# Substitutions in a minibinder against flavodoxin

Target, flavodoxin: MSDKKILIAYYSHSGNTKAAAEKIKSLTGGDLLELKPVNDYPQDYNTVVNQAKLEKQNDVRPELVNVGNTAEYDVVFIGTPVWWYTMASPVKTFLSANNFEGKIVAPFCTHGGGGASSTYTDIKNLAQGAEVKEGYTSYENSANIEEIGKWINSLNL

Starting binder: EEEISDEELEEEEKMVERMVEKLKKENPEVAKKIEDDLKMFEEVLSGKFTSRKEIIRVVSRLERLLAFQQ

The predicted pose of the binder on its target:
């Protein structure tokens, strides 16, 4: 792992996915990229839950402040909350804006009880040409450094 | 208002039931944390609710909880 350049790209609305990404950074030394939509999502739960559903239905890819650049990286961690059985819309923007050919992708998600659902399959479908590894799935804020360390070791980066 | 058909509600109910069965089997600690919502859903399945509006509320709330992480 010491010679590979690592990007940790994530979207987080309530902080759960951010906390998981920060633990990945503490273990890998990778560069954090928080995916921030130009227009923030509303904080009201009922409003954001409905907006997310419509965005999924219409395959909306919201504009990001910084879409990043994967070109310099060998490994890309991709983190998302589960939104209506799949990744949050900002992660779709990141995946569509970057090239993943020949890279290792390590996905992770935070969920409210339903698990990852289609999230990792959908990430793999958008990360064309990448070697997509087994993902790390955690309930809400339950991600912990010991589990993440075991997961990362299992990836054989 | 009632934005979904009876058929759509029945399909949603079945889907949520499958998610709940999987959750209880694979993640019993999480199931305990949301046990009040699961109890309300079990009452829907047993036919204790007669109001379509209440059935929609209970089913939709549990689906949102399971399918969307804020």
């Amino acid at each position: 792992m010491s010679d590979k350049k690592i990007l940790i790209a994530y979207y987080s609305h309530s902080g759960n996915t951010k906390a998981a990404a920060e633990k990945i950074k503490s273990l890998t030394g990778g560069d954090l990229l928080e995916l921030k939509p130009v227009n923030d999502y509303p904080q009201d739960y009922n409003t954001v839950v409905n907006q997310a559903k419509l965005e999924k239905q219409n395959d909306v890819r919201p504009e990001l402040v910084n879409v990043g650049n994967t070109a310099e990286y060998d490994v890309v961690f991709i983190g998302t909350p589960v939104w209506w059985y799949t990744m949050a819309s900002p992660v779709k923007t990141f995946l569509s804006a970057n090239n993943f050919e020949g890279k290792i992708v390590a996905p992770f998600c935070t969920h409210g009880g339903g698990g990852a659902s289609s999230t990792y399959t959908d990430i793999k479908n958008l990360a064309q040409g990448a070697e997509v590894k087994e993902g790390y799935t955690s309930y809400e804020n339950s991600a912990n450094i010991e589990e993440i360390g075991k997961w990362i070791n299992s990836l054989n980066l | 208002e009632e934005e979904i058909s009876d058929e759509e509600l029945e399909e949603e109910e079945k889907m949520v039931e499958r998610m709940v069965e999987k959750l209880k089997k694979e993640n019993p600690e999480v199931a305990k944390k949301i046990e009040d919502d699961l109890k309300m859903f079990e009452e829907v399945l047993s036919g204790k609710f007669t109001s379509r509006k209440e059935i929609i509320r209970v089913v939709s709330r549990l689906e949102r909880l399971l399918a969307f992480q804020q």

Every structure and binding effect described here is a computed prediction rather than a measurement.

## A67W

Q: The starting binder is our first reference. Its loop residue Ala67 rests against target Trp84 and Tyr85 and hydrogen-bonds to both, backbone to backbone. What does tryptophan do here?

A: Predicted binding is much weaker, so alanine stays. Trp67 touches target Tyr85 and Gly114 but loses the bond to Tyr85 and the packing against Trp84. Binder Met19 also leaves target Tyr85. The bulky ring probably pries the backbones apart.

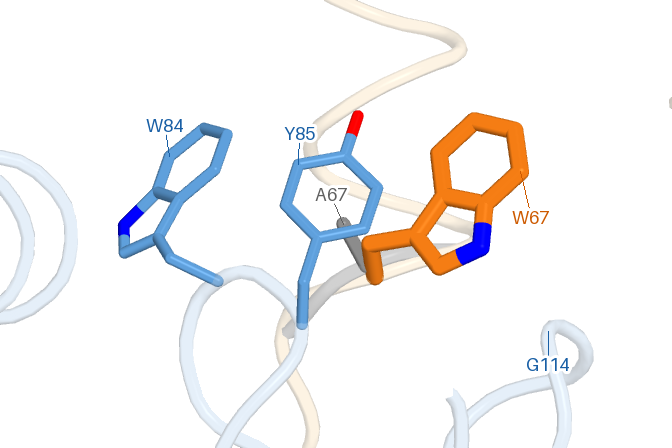
A67W is shown with the old side chain gray, the new one orange, and target Trp84, Tyr85 and Gly114 blue. These views use one predicted model apiece and draw its polar contacts as dashes; a bond that most other predictions lack is treated as absent in the text.

## L23N+K33L+F68L

Q: Binder Leu23, in helix 1, contacts target Gly113, and Lys33, in helix 2, grazes target Tyr139. The binder's loop residue Phe68 sits among target Tyr45, Val48, Val49, Ala52 and Trp83. What follows from replacing all three?

A: The modelled interface deteriorates sharply, and the reference stands. The mutant cannot be placed reliably on the target. Leucine may underfill the hydrophobic pocket, but any of these substitutions could be responsible.

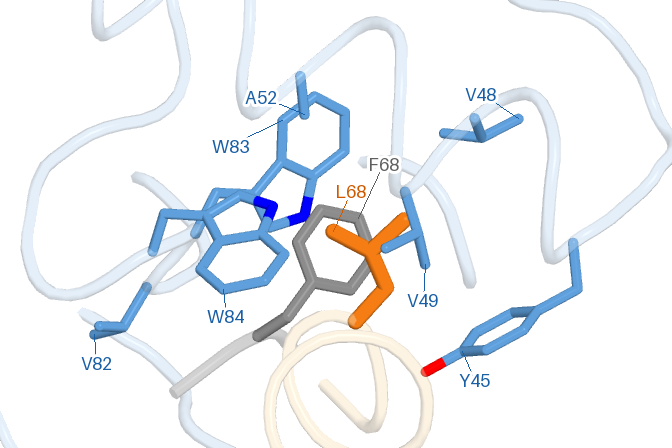
F68L appears among target residues including Tyr45, Val49, Trp83 and Trp84.

## Q69L

Q: Gln69, in the binder's terminal loop, lies against target Asn16, Pro81, Thr110, His111 and Gly112. Its side chain hydrogen-bonds to target Thr110, and its backbone to Val82 and Trp83. How does leucine fare?

A: It is predicted to weaken binding greatly and is discarded. Leu69 only brushes target Val82 and Trp83. This site seems to need a side chain that can hydrogen-bond.

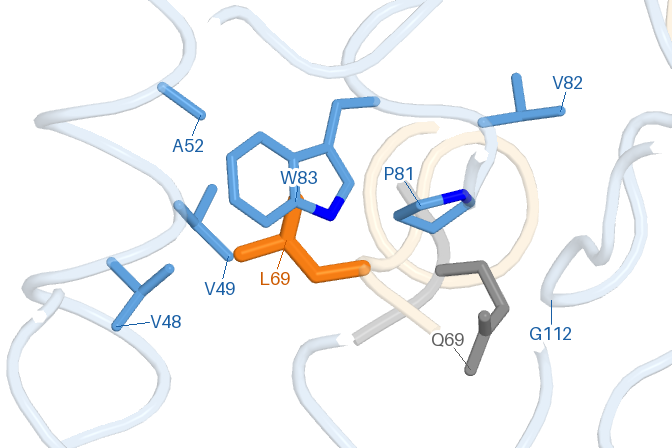
Q69L is shown with target residues including Pro81, Val82, Trp83 and Gly112.

## Q70P

Q: The binder's C-terminal Gln70 touches target His13 and bonds through its backbone to target Ser14. What happens with proline?

A: The modelled interface improves, and this mutant becomes the reference. Pro70 keeps a backbone bond to target Ser14 and trades His13 for Tyr45. Binder Gln69 gains a hydrogen bond to target Ser14 while losing contact with Pro81. Proline's ring may hold the tail in a useful shape.

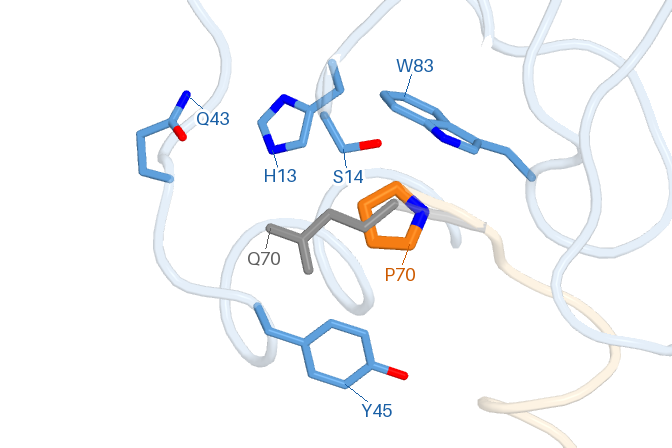
Q70P appears beside target His13, Ser14 and Tyr45.

## I34L+L65A+F68S

Q: Binder Ile34, in helix 2, skims target Tyr139, while Leu65, in helix 3, skims target Tyr45, Gly112 and Gly113. Binder Phe68 occupies its pocket, now also touching target Trp84. What do these substitutions bring?

A: Much weaker predicted binding, so none is kept. No dependable bound arrangement emerges. Putting a small, polar serine in a hydrophobic pocket is the likeliest cause, although this mutant does not isolate it.

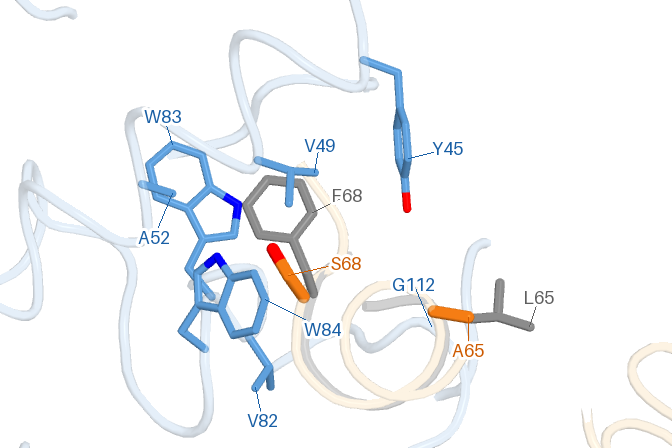
F68S+L65A is shown with target residues including Tyr45, Val49, Trp83 and Gly112.

## M15L+Q69E+P70R

Q: Binder Met15, in helix 1, leans on target Tyr85. Binder Gln69 hydrogen-bonds to target Ser14 and Thr110, and Pro70 meets target Ser14 and Tyr45. How does this combination compare?

A: Predicted binding is weaker, and the reference is unchanged. Leu15 still touches target Tyr85, Glu69 adds a hydrogen bond to target Asn16, and Arg70 adds bonds to target His13 and Gln43. These gains do not explain the decline; losing proline's rigidity might.

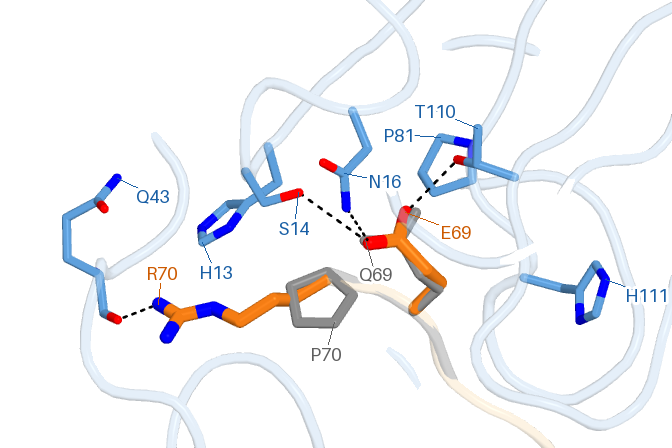
Q69E+P70R appears with target residues including His13, Ser14, Asn16, Gln43 and Thr110.

## F68I

Q: Binder Phe68 contacts target Tyr45, Val48, Val49, Ala52, Trp83 and Trp84. What if it alone changes, to isoleucine?

A: The modelled interface deteriorates severely, so phenylalanine stays. Ile68 retains target Val49, Trp83 and Trp84 but misses the rest. Binder Pro70 picks up target His13 and Val48 while losing its bond to the Ser14 backbone. Hydrophobicity alone appears insufficient: the pocket probably needs the ring's reach and flat shape.

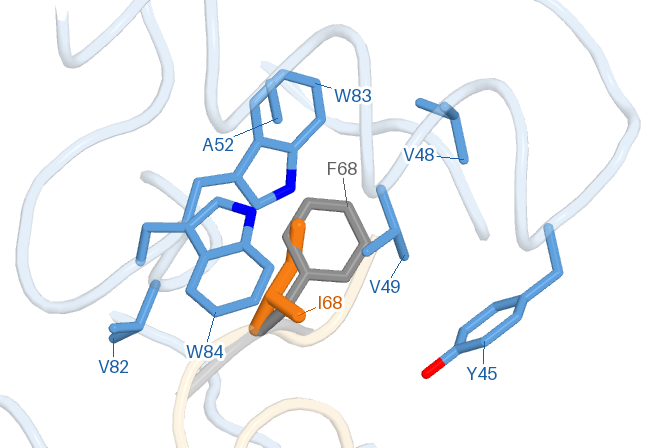
F68I is shown among target residues including Tyr45, Val48, Val49, Ala52 and Trp83.

## L23F

Q: Binder Leu23 lies against target Gly113. What does the larger phenylalanine do?

A: It is predicted to weaken binding substantially and is dropped. Phe23 keeps target Gly113 and adds Tyr139, so the contacts offer no explanation. Perhaps the ring crowds helix 1 against the target.

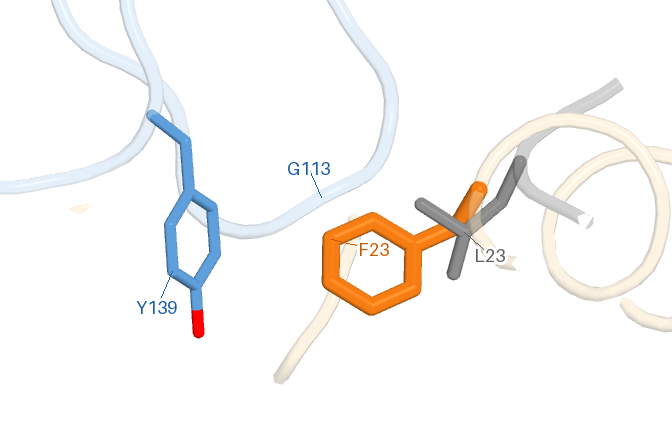
L23F appears beside target Gly113 and Tyr139.

## M19A+K22Y+Q69E

Q: In binder helix 1, Met19 touches target Tyr85, while Lys22 has no lasting target contact. Binder Gln69 bonds to target Ser14 and Thr110. What comes of changing them together?

A: Predicted binding is stronger, and all three substitutions join Q70P in the new reference. Ala19 only grazes target Gly113 and Gly114, but Tyr22 settles against target His111, Gly114 and Gly115. Glu69 hydrogen-bonds to target Ser14, Asn16 and Thr110. Binder Asn27 now meets target Tyr139, and the backbone of binder Arg64 bonds to target Tyr45, although binder Ala67 stops packing against target Trp84.

Glycines leave backbone exposed for a flat ring to cover, and a carboxylate suits a cluster of hydrogen-bond donors. Either could help, but Q69E also appears in the rejected M15L+Q69E+P70R, so credit belongs to the combination.

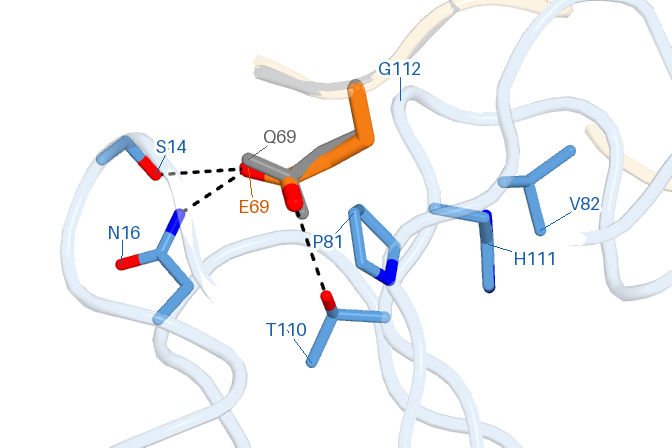
Q69E is shown with target residues including Ser14, Asn16, Thr110 and His111.

## V16A+L23I+A67G

Q: Binder Val16, in helix 1, brushes target Tyr85, and Leu23 contacts target Gly113. Binder Ala67 rests on target Tyr85 alongside its backbone bonds. How does this mutant fare?

A: The modelled interface deteriorates markedly, and the reference holds. Ala16 and Ile23 keep their predecessors' contacts. Gly67 keeps the backbone bonds but loses the packing. Binder Glu63 exchanges its hydrogen bond to target Tyr85 for a salt bridge to Lys53, and the new contacts of binder Asn27 and Arg64 vanish. Glycine may loosen the loop, though the other substitutions could contribute.

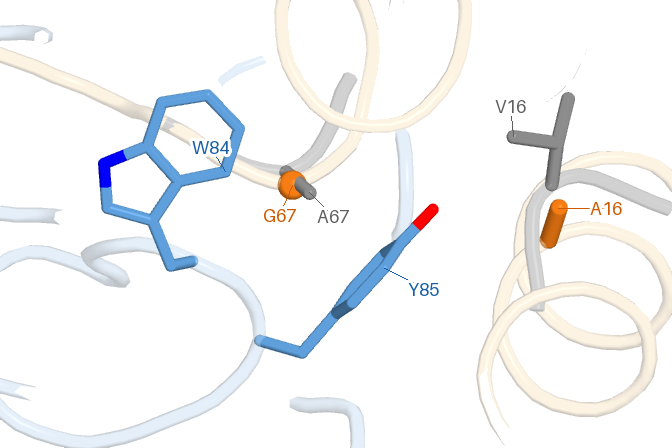
A67G+V16A appears with target Trp84 and Tyr85.

## M15L+E29K+L65K

Q: Binder Met15 touches target Tyr85, binder Glu29 in helix 2 has no consistent target partner, and binder Leu65 skims target Gly112 and Gly113. What do a leucine and two lysines change?

A: Predicted binding is about the same, so the reference stays. All three positions behave as before. Binder Glu63 gains a salt bridge to target Lys53, while binder Asn27 loses target Tyr139. The lysines probably remain exposed to solvent.

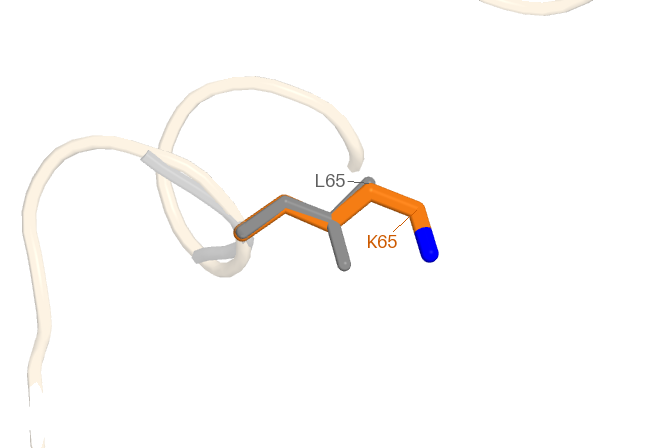
L65K is shown with no target residue near enough to draw.

## D36K

Q: Binder Asp36, in helix 2, makes no persistent contact with the target. What does reversing its charge do?

A: The modelled interface is essentially unchanged, and the substitution is not adopted. Lys36 finds no steady partner either, suggesting that charge matters little here.

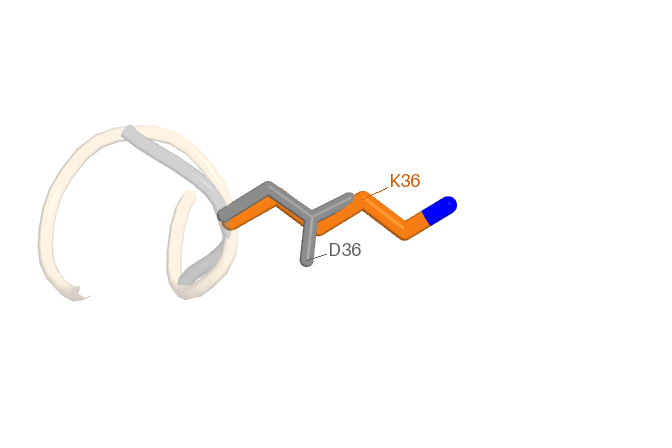
D36K appears without any target residue in drawing range.

## M15L

Q: Binder Met15 rests on target Tyr85. What does leucine do on its own?

A: Predicted binding holds level, and methionine remains. Leu15 keeps the contact, so either hydrophobic side chain seems adequate. Binder Asn27 loses target Tyr139 and binder Glu69 loses its bond to target Ser14, without evident cost.

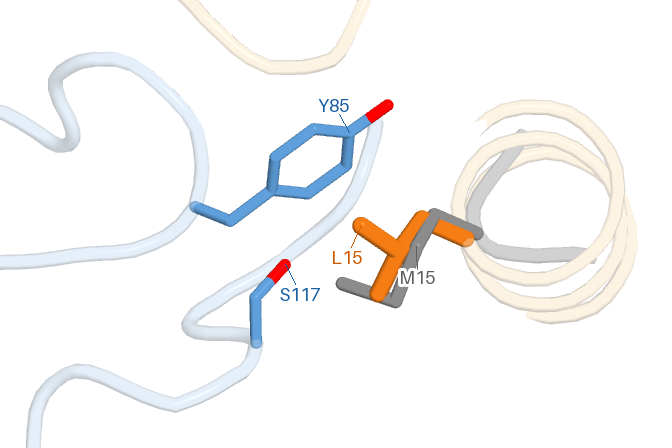
M15L is shown beside target Tyr85 and Ser117.

## M15L+E29K+D36K

Q: Suppose the leucine replaces binder Met15 against target Tyr85 while binder Glu29 and Asp36, both without stable target partners, reverse charge. What then?

A: Predicted binding hardly changes, and the reference is retained. Leu15 touches target Tyr85, neither lysine engages, and binder Glu69 loses its bond to target Ser14. These helix 2 positions appear tolerant even together.

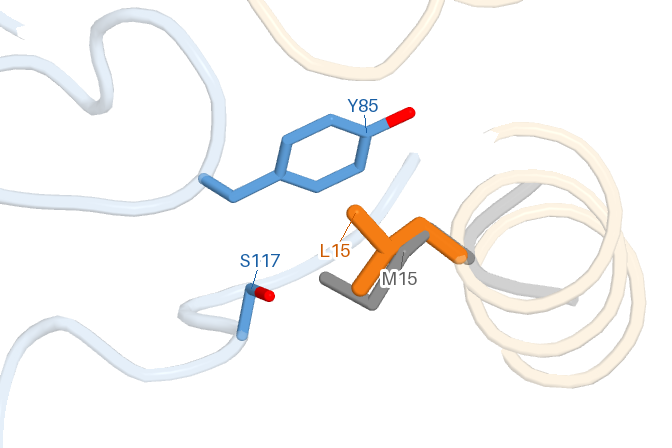
The M15L substitution of this mutant appears with target Tyr85 and Ser117.

## L65K

Q: Binder Leu65 lightly contacts target Gly112 and Gly113. How does lysine fare alone?

A: The modelled interface neither improves nor deteriorates appreciably, so leucine stays. Lys65 just grazes target Gly112. Although close to the binding loop, this side chain probably points mostly away from the target.

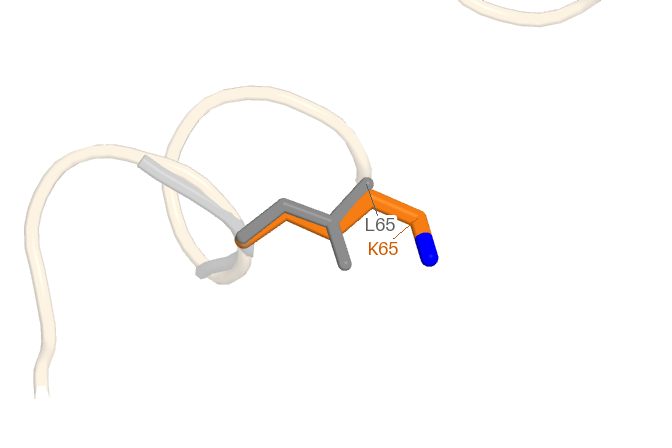
L65K is pictured with no target residue close enough to include.

## N27V

Q: Binder Asn27, in the loop after helix 1, lies against target Tyr139. What happens with valine?

A: Valine is predicted to weaken binding greatly and is rejected. It still touches target Tyr139. Binder Arg64 and Glu69 lose bonds to target Tyr45 and Ser14, respectively, while binder Glu63 and Ala67 gain contacts with target Lys53 and Trp84. These shifts give no clear explanation; a nonpolar, beta-branched residue may fit this turn poorly.

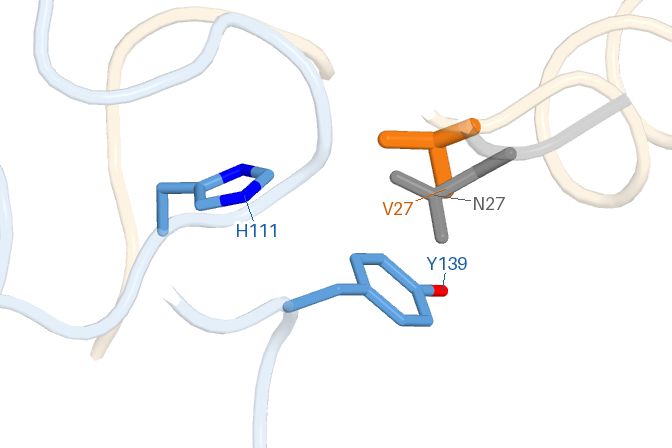
N27V appears beside target His111 and Tyr139.

## L23A+N27E+P70Q

Q: Binder Leu23 touches target Gly113, binder Asn27 touches target Tyr139, and the backbone of binder Pro70 bonds to target Ser14. What does replacing all three do?

A: Predicted binding stays roughly even, and the reference is kept. Ala23 only brushes target Gly113, Glu27 contacts target His111 and Tyr139, and Gln70 bonds to target Ser14 and touches Tyr45. Binder Glu69 loses its bond to target Ser14 and its packing against Asn16. Gains and losses may cancel.

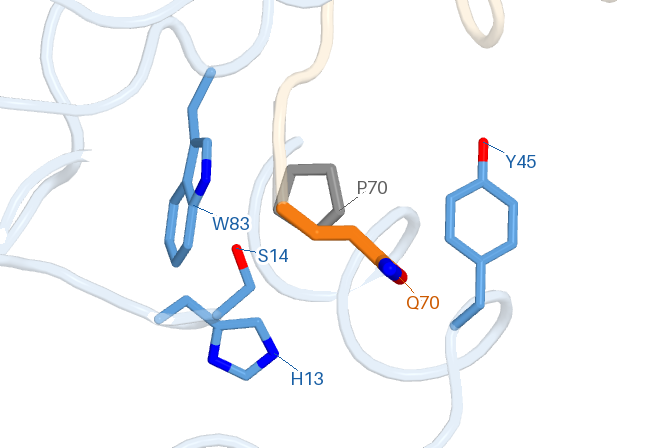
P70Q is shown with target His13, Ser14, Tyr45 and Trp83.

## M19A+K22Y+Q69E+Q70P

The best design overall carries these four substitutions. Its interface is modelled with confidence, and its predicted binding is stronger than that of the starting binder.

Final binder: EEEISDEELEEEEKMVERAVEYLKKENPEVAKKIEDDLKMFEEVLSGKFTSRKEIIRVVSRLERLLAFEP

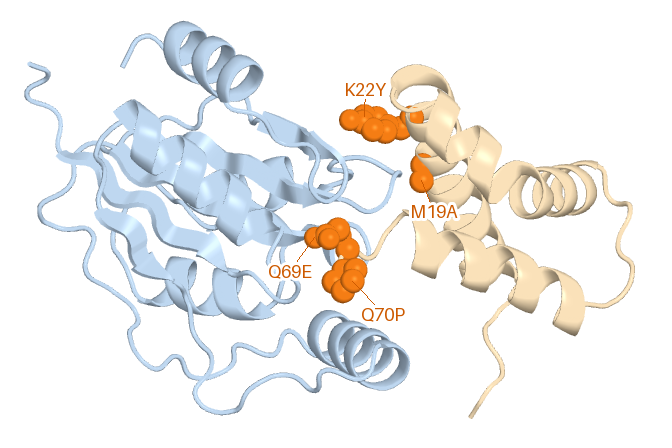
The whole final complex shows the target in pale blue and the binder in pale orange, with side chains that differ from the start as orange spheres.

## What this flavodoxin wants from a binder

The predictions favor an interface built around the binder's C-terminal residues. Their backbone, from Leu66 to Pro70, hydrogen-bonds to target Ser14, Val82, Trp83, Trp84, Tyr85 and Gly114. Alanine is preferred at binder position 67, and phenylalanine at 68 to fill the hydrophobic pocket. Position 69 favors a hydrogen-bond acceptor, glutamine or the glutamate of the best design. Proline helps at 70, although glutamine does about as well alongside L23A+N27E.

Supporting contacts in the models come from binder Glu63 and Arg64 around target Trp84, methionine or leucine at binder position 15 against target Tyr85, and binder Tyr22 over the target's glycine-rich loop, though the tyrosine is never tested alone. Leucine serves at binder position 23, and a polar residue appears preferable at 27, beside target Tyr139.

The predictions argue against bulky aromatics at binder positions 23 and 67, smaller side chains at 68, leucine at 69, valine at 27 and, less certainly, glycine at 67. Lysines at binder positions 29, 36 and 65 are tolerated but bring no predicted gain.